Q: The target is the YtxH domain-containing protein from Levilactobacillus brevis, possibly just one domain of it: MGIGRFIMGTTLAAGAGLAAYLVATQQDPRTWGQRVKHQVRETSNQITAIRQSADRVSASTQQLTTAITAAEPVLADIQGAVDKFTFKIAPRVANIEEIVAKWDQN

The starting design is a minibinder of 92 residues: SEIDFLKRTIKTLEAKAYIIGVPGLGIINGALDQLEIQLALAKGDKAEEADIRRKMAIYKNVRKTMYKTNSELKALIKNIEKLIKFLEALNN

Predicted complex (target, then binder):
């Protein structure tokens, strides 16, 4: 019971089934084979394009993550500068509000 | 099905592109606007001006990379849409 007899028997059964199908559907085996080959090639090409696009997204996302990491300490500096400005202007805002309240009472 | 999986994948990728392109860019542009104000306030202080411009360059690079990532996400979505159309044609 060799592996070659198993392979030959499986190939012959698949071939006979295919031949019967093509006869029943009136299809030329050569034309059918070329159509299947085209569909497999087109599917393979589309999968390759998707893999290449996913690789480019992964690379761009890694670059973005690195850029965001470099930007994080700058964000803290910006928040600190805004807080300092807000603290400096607060008494001036309070004075303006008092003046406006006085006018509104009139 | 594989078509349903691919359609869900597109929705996920579209959500990521939106987050980067709208709220993400909004935060970055806001930070750049604040740095422009600080640069104007630092006029005459060469060391502070240089430091602010360094920080601006970091944020401009984030913005550039956000645009690039959005462009690549859109290209991936387009390629997945082509595969979906091909698979739908096989069902007919």
């Amino acid at each position: 019971m060799g592996i070659g007899r198993f392979i030959m028997g499986t190939t012959l059964a698949a071939g006979a089934g295919l031949a019967a199908y093509l006869v029943a559907t009136q299809q030329d085996p050569r034309t059918w084979g070329q159509r299947v080959k085209h569909q497999v090639r087109e599917t393979s090409n589309q999968i390759t394009a998707i893999r290449q696009s996913a690789d480019r997204v992964s690379a761009s996302t890694q670059q973005l993550t690195t850029a965001i990491t470099a930007a994080e300490p700058v964000l803290a500096d910006i928040q600190g500068a805004v807080d300092k400005f807000t603290f400096k202007i607060a008494p001036r805002v309070a004075n303006i509000e008092e003046i406006v309240a006085k006018w509104d009472q009139n | 099905s594989e078509i349903d999986f691919l359609k869900r994948t597109i929705k996920t990728l579209e959500a990521k592109a939106y987050i980067i392109g709208v709220p993400g860019l909004g935060i970055i542009n806001g930070a750049l606007d604040q740095l422009e104000i600080q640069l104007a306030l630092a006029k005459g202080d060469k060391a502070e001006e240089a430091d602010i411009r360094r920080k601006m360059a970091i944020y401009k690079n984030v913005r550039k990379t956000m645009y690039k990532t959005n462009s690549e996400l859109k290209a991936l979505i387009k390629n997945i849409e082509k595969l979906i159309k091909f698979l739908e044609a096989l069902n007919n």

Where on the target is the site?

A: It lies on helices, mainly from target Q39 to A81, with I3, I96 and W103 also taking part. All structures and outcomes here are computed predictions, plausible but not verified by measurement. Each step is compared with the parent, meaning the best design so far, and every swap is in the binder.

Q: The first step is Q34I+E72D, in helix 1 and helix 2 respectively. The start has no reliable placement on the target, so the old contacts are unknown. What should this do to binding strength?

A: It is predicted to strengthen it greatly, and this design becomes the parent. I34 rests against target I78 and V82, while D72 lies against target R56 and V57 and hydrogen-bonds to S60. Isoleucine plausibly suits that greasy patch better than polar glutamine, and the shorter acid may sit well beside the serine, but neither swap can be credited alone.

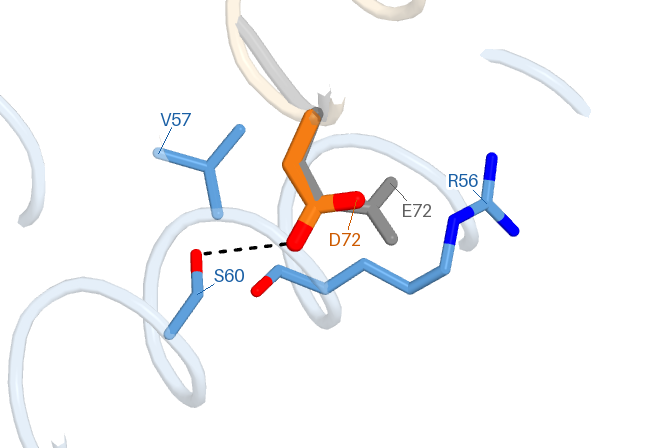
E72D with target R56, V57 and S60, the old binder laid onto the new pose, with the old side chain gray, the new one orange and target residues blue. Only one of the repeated predictions is pictured each time, with dashes for its possible hydrogen bonds; the description keeps to bonds found in a majority of the models.

Q: Y59, in helix 2, touches target A71, V74 and I78. What does Y59L do to affinity?

A: Predicted affinity rises sharply, and the swap is kept. L59 nestles against target V74 and L75. Some contacts disappear, those of binder I34, K55 and I58 with target V82, D77 and A70 respectively. A compact hydrophobic side chain probably fits between the helices better than a bulky ring.

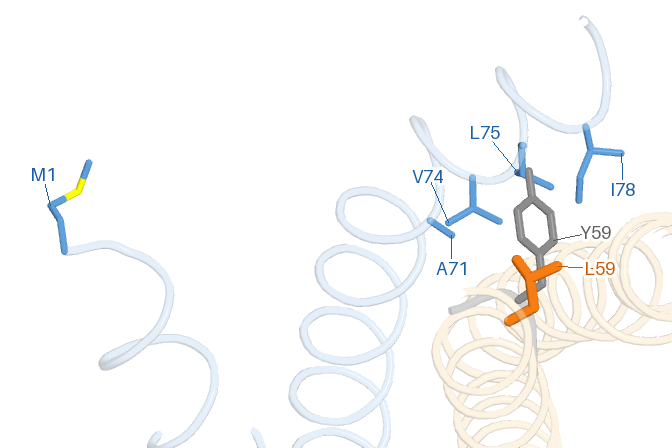
Y59L with target A71, V74, L75 and I78.

Q: F86, late in helix 2, leans on target Q39. Does F86Y loosen the binder's hold?

A: No, the modelled hold is about the same, and the parent stays. Y86 meets target Q46 instead, apparently an even trade of one glutamine for another.

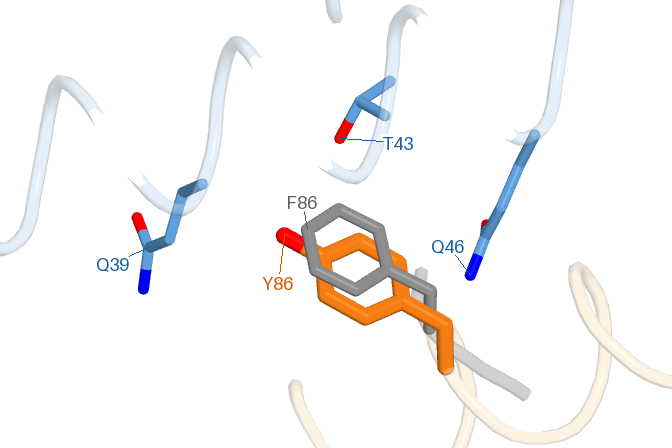
F86Y with target Q39, T43 and Q46.

Q: In helix 2, A75 grazes target S53 and R56, and L90 grazes target Q39. What would you expect from A75S+L90A?

A: Probably no change in predicted binding, so neither is kept. S75 hydrogen-bonds to target R56, and A90 has no lasting contact. Binder K16 also reaches target I3, and binder L83 and F86 reach target Q46. An exposed hydrogen bond may gain little over one made with water.

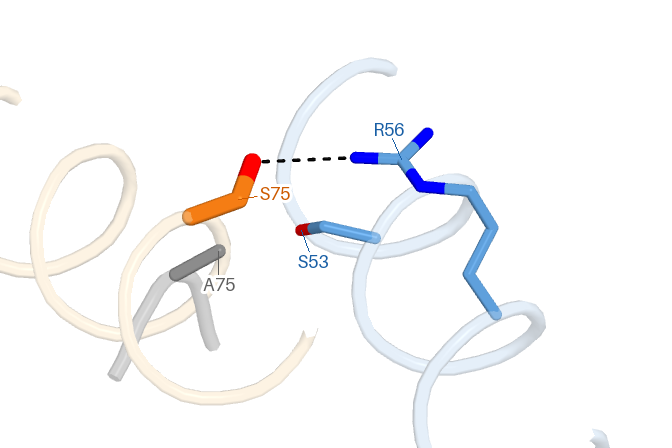
A75S with target S53 and R56.

Q: Binder K43, in the loop, and S71, in helix 2, make no stable contact, while L83 touches target I50. How does K43E+S71A+L83R affect affinity?

A: It raises the computed affinity, and all three pass into the parent. R83 keeps the contact with target I50, and both lies along and hydrogen-bonds to target T43 and Q46. Binder F86 adds target E42 and Q46, and L90 settles on target Q39. Arginine's long stem and polar tip seem suited to this mixed surface. Since binder E43 and A71 stay clear of the target, R83 is the likeliest cause, though it is not isolated.

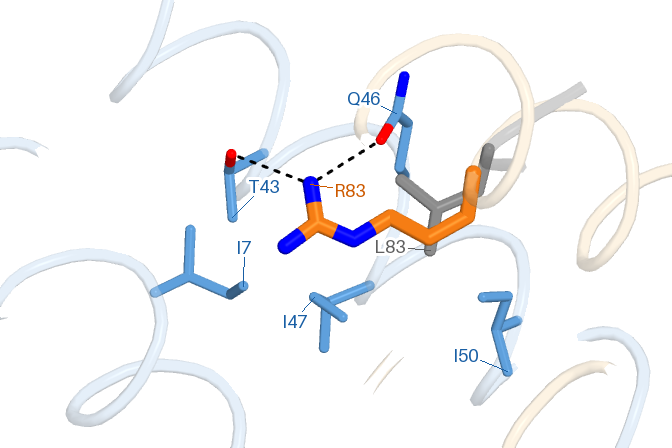
L83R with target T43, Q46, I47 and I50.

Q: E2, in helix 1, brushes target I3, and L87, in helix 2, has no regular partner. Does E2V+L87M reduce the hold?

A: No, the predicted hold is unaffected, and the parent stands. Neither new side chain stays in touch with the target, which probably leaves them little to influence.

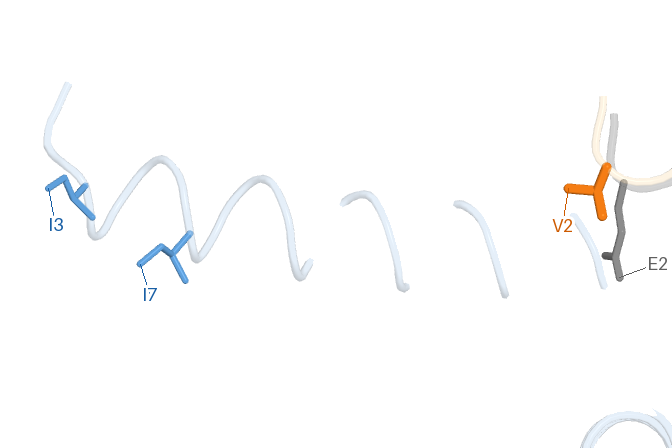
E2V with target I3 and I7.

Q: E2 still brushes target I3, F5 is off the interface, and K68 in helix 2 just reaches target S60. What should E2F+F5W+K68N do to binding strength?

A: Nothing much is predicted, so the swaps are dropped. Neither ring finds a steady partner, and N68 is as marginal at target S60 as the lysine. Added bulk seems of no use where it meets nothing.

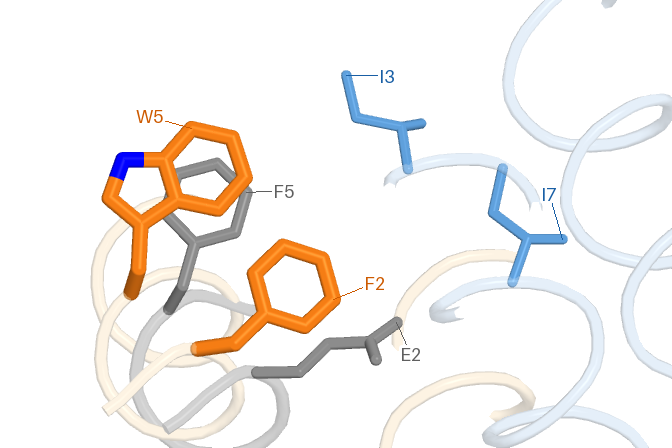
E2F+F5W with target I3 and I7.

Q: A17, in helix 1, has no lasting contact, and F86 now lies against target Q39, E42 and Q46. What does A17I+F86H do to affinity?

A: Modelled affinity holds steady, and the parent is unchanged. I17 stays unengaged, and H86 keeps target E42 and Q46 but loses Q39. This polar stretch appears to accept different rings about equally.

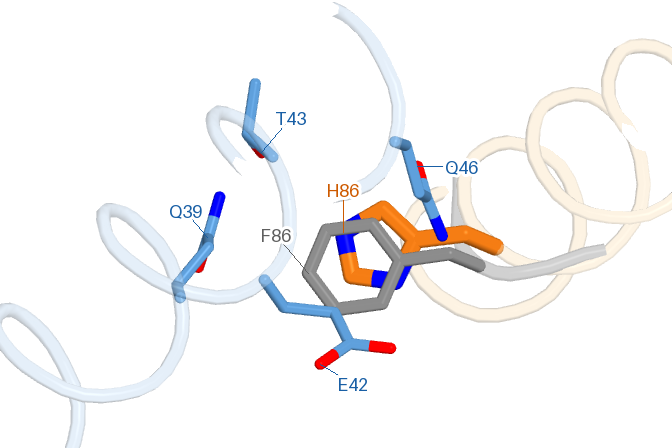
F86H with target Q39, E42, T43 and Q46.

Q: In helix 1, I19 touches target W103 and I27 touches target I96. In helix 2, N61 skims target A67. Does I19H+I27Y+N61R weaken the grip?

A: No, the computed grip is much the same, and the swaps are left behind. H19 lets go of the target, Y27 meets target L75 instead, and R61 still only skims target A67. The old helix 1 contacts may matter little, or the tyrosine may make up for them.

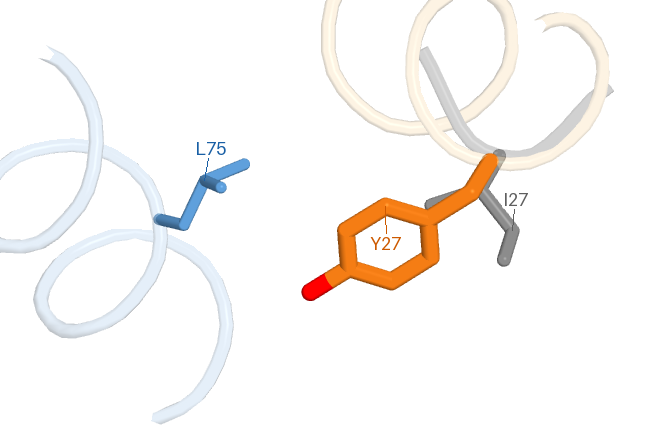
I27Y with target L75, the old binder laid onto the new pose.

Q: K55, in helix 2, lies on target V74 and forms a salt bridge with D77. L59 touches target V74 and L75, and K68 grazes target S60. What do you expect of K55E+L59F+K68E?

A: Weaker predicted binding, so the parent stays. E55 keeps target V74 but puts a negative charge near D77. F59 spreads over target A71, V74, L75 and I78, while E68 only brushes target S60 and Q63. Binder I58 shifts from target V74 to A70, and T65 loses target Q63. Charge repulsion and crowding by the ring are both plausible, and this step cannot separate them.

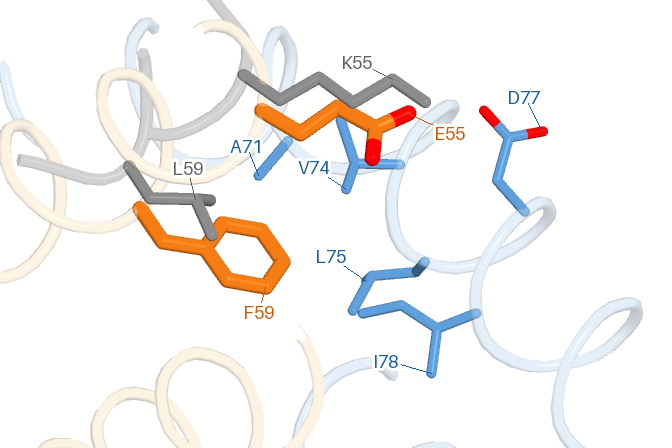
K55E+L59F with target A71, V74, L75, D77 and I78.

Q: Toward the end of helix 2, K82 lightly touches target Q46, and L90 rests on target Q39. Where does K82R+L90S leave affinity?

A: About level in the prediction, and neither is carried forward. R82 forms a salt bridge with target E42, while S90 hardly reaches target Q39. The gain and loss may cancel, or both may be small.

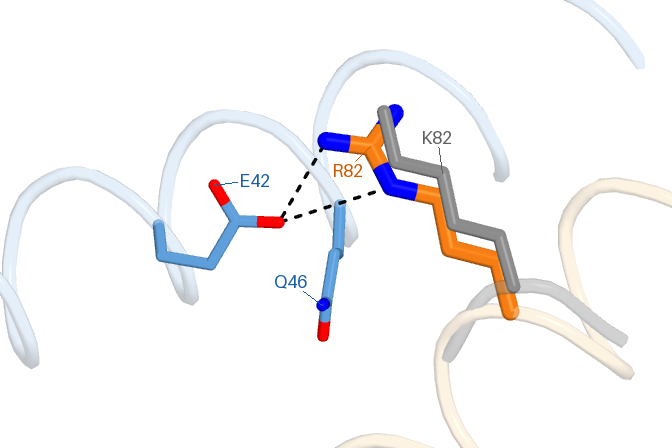
K82R with target E42 and Q46.

Q: K55 has target V74 and D77 as partners, and R83 has target T43, Q46 and I50. Does K55D+R83Y reduce the hold?

A: Yes, the predicted hold falls steeply, and the parent is retained. D55 still touches target V74 but has no salt bridge. Y83 lies against target Q46 and I50 without arginine's hydrogen bonds. Binder L76 loses target I50, F86 trades target Q39 for T43, and I58 gains target A70. Removing polar anchors at both ends of the interface likely explains the drop, though each swap's share is unknown.

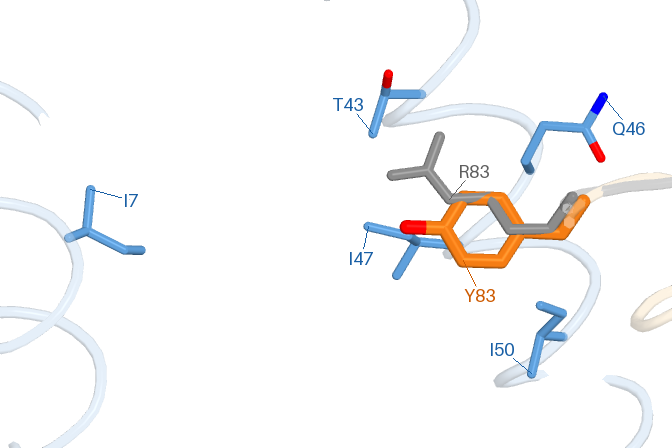
R83Y with target T43, Q46, I47 and I50.

Q: L76, in helix 2, sits among target I50, S53, A54 and V57. What should L76Y do to binding strength?

A: No real change is expected, so leucine stays. Y76 loses target I50 but keeps the others, suggesting that a ring can cover this patch about as well.

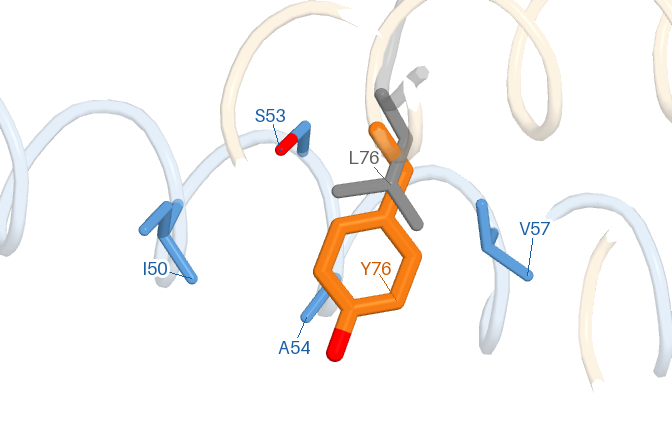
L76Y with target I50, S53, A54 and V57.

Q: With L59 against target V74 and L75, what does L59R do to affinity?

A: It lowers the modelled affinity and is not kept. R59 retains both partners, touches target A71 and hydrogen-bonds to its backbone. Binder K16 also bonds to the backbone of target T10, while I58 loses target V74. Fitting a long, charged side chain into a hydrophobic patch probably costs more than the new bonds return.

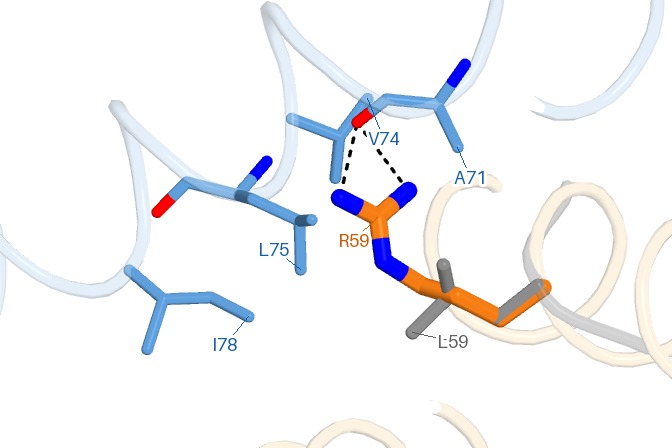
L59R with target A71, V74, L75 and I78, the old binder laid onto the new pose.

Q: In the parent, K16 in helix 1 has no steady partner. N79 in helix 2 touches target A49 and I50, and hydrogen-bonds to S53 and the A49 backbone. Does K16A+N79D loosen the hold?

A: No, the computed hold is similar, and the parent stands. A16 meets target T10, and D79 keeps everything but the backbone bond, which aspartate has no amide hydrogen to donate. That bond may be dispensable, or offset by the new contact.

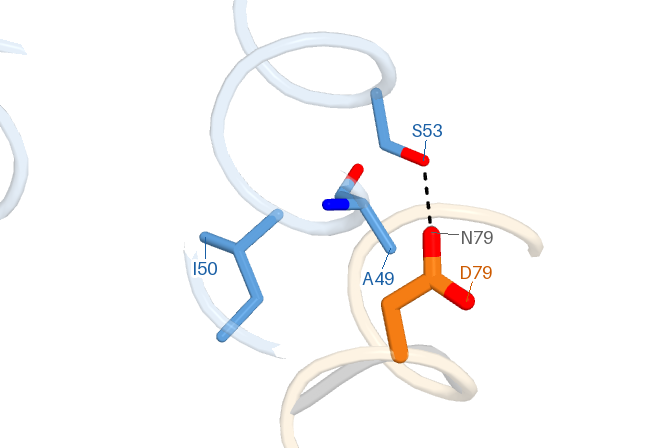
N79D with target A49, I50 and S53, the old binder laid onto the new pose.

Q: L59 rests on target V74 and L75, and L76 on target I50, S53, A54 and V57. What would you expect from L59W+L76Q?

A: Binding is predicted to weaken, so both are dropped. W59 adds target A71. Q76 touches target S53 and A54, hydrogen-bonding to the serine and the alanine's backbone, but gives up I50 and V57. Binder I20 also loses target L64. Excess bulk at 59, lost hydrophobic cover at 76, or both could be responsible.

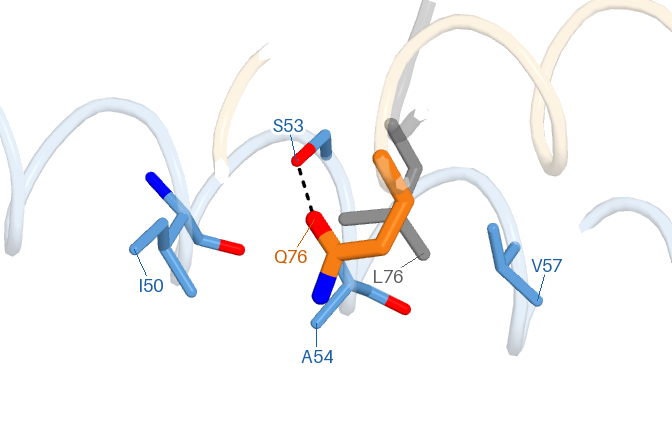
L76Q with target I50, S53, A54 and V57.

Q: Along helix 2, T65 touches target Q63 and L64, L73 touches target V57, and A75 skims target S53. What does T65M+L73I+A75Q do to affinity?

A: Nothing meaningful is predicted, and the parent stays. M65 and I73 keep the same partners, Q75 only grazes target R56, and binder K68 settles onto target S60. The packing seems to be largely reproduced with different side chains.

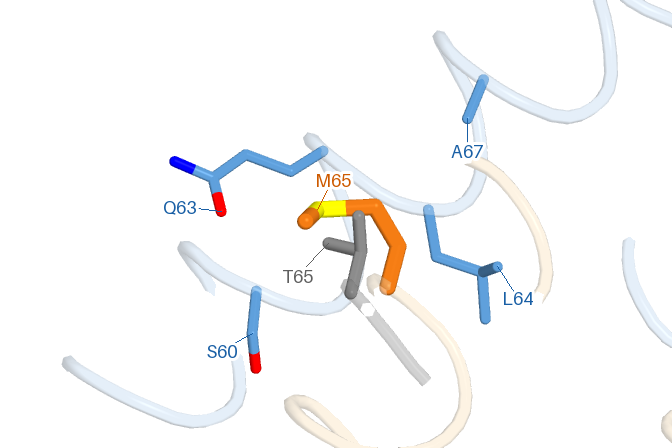
T65M with target S60, Q63, L64 and A67.

Q: Which design ranks best overall?

A: The one carrying Q34I+K43E+Y59L+S71A+E72D+L83R, which has a confidently modelled interface and is predicted to bind far better than the start: SEIDFLKRTIKTLEAKAYIIGVPGLGIINGALDILEIQLALAEGDKAEEADIRRKMAILKNVRKTMYKTNADLKALIKNIEKRIKFLEALNN

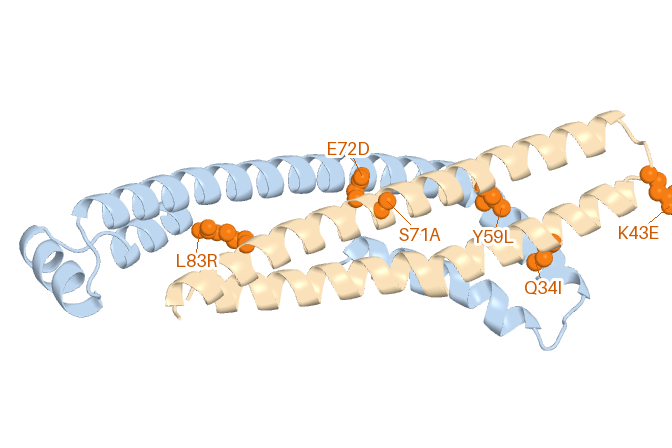
The whole final complex, with the target pale blue, the binder pale orange and side chains that differ from the start as orange spheres.

Q: So what does this target want from a binder?

A: The predictions favor a long helix with a hydrophobic face and polar anchors. Binder I58 and L59 cover target A71, V74 and L75, while V62 and M66 cover target L64, A67 and I68. Further along, L73, L76 and I80 follow the target from I50 to V57. Helix 1 adds I34 and L35 against target I78. Position 59 does best with compact leucine, whereas 76 accepts leucine or tyrosine and 86 takes several rings.

For anchors, they favor positive K55 opposite target D77, the short acid D72 at target S60, and R83 bonding to target T43 and Q46, although each is varied only alongside other swaps.

They disfavor tyrosine or arginine at binder position 59. On the evidence of combined swaps, they also count against other rings there, an acid at 55, glutamine at 76 and tyrosine at 83. Extra contacts at the fringes bring little predicted gain.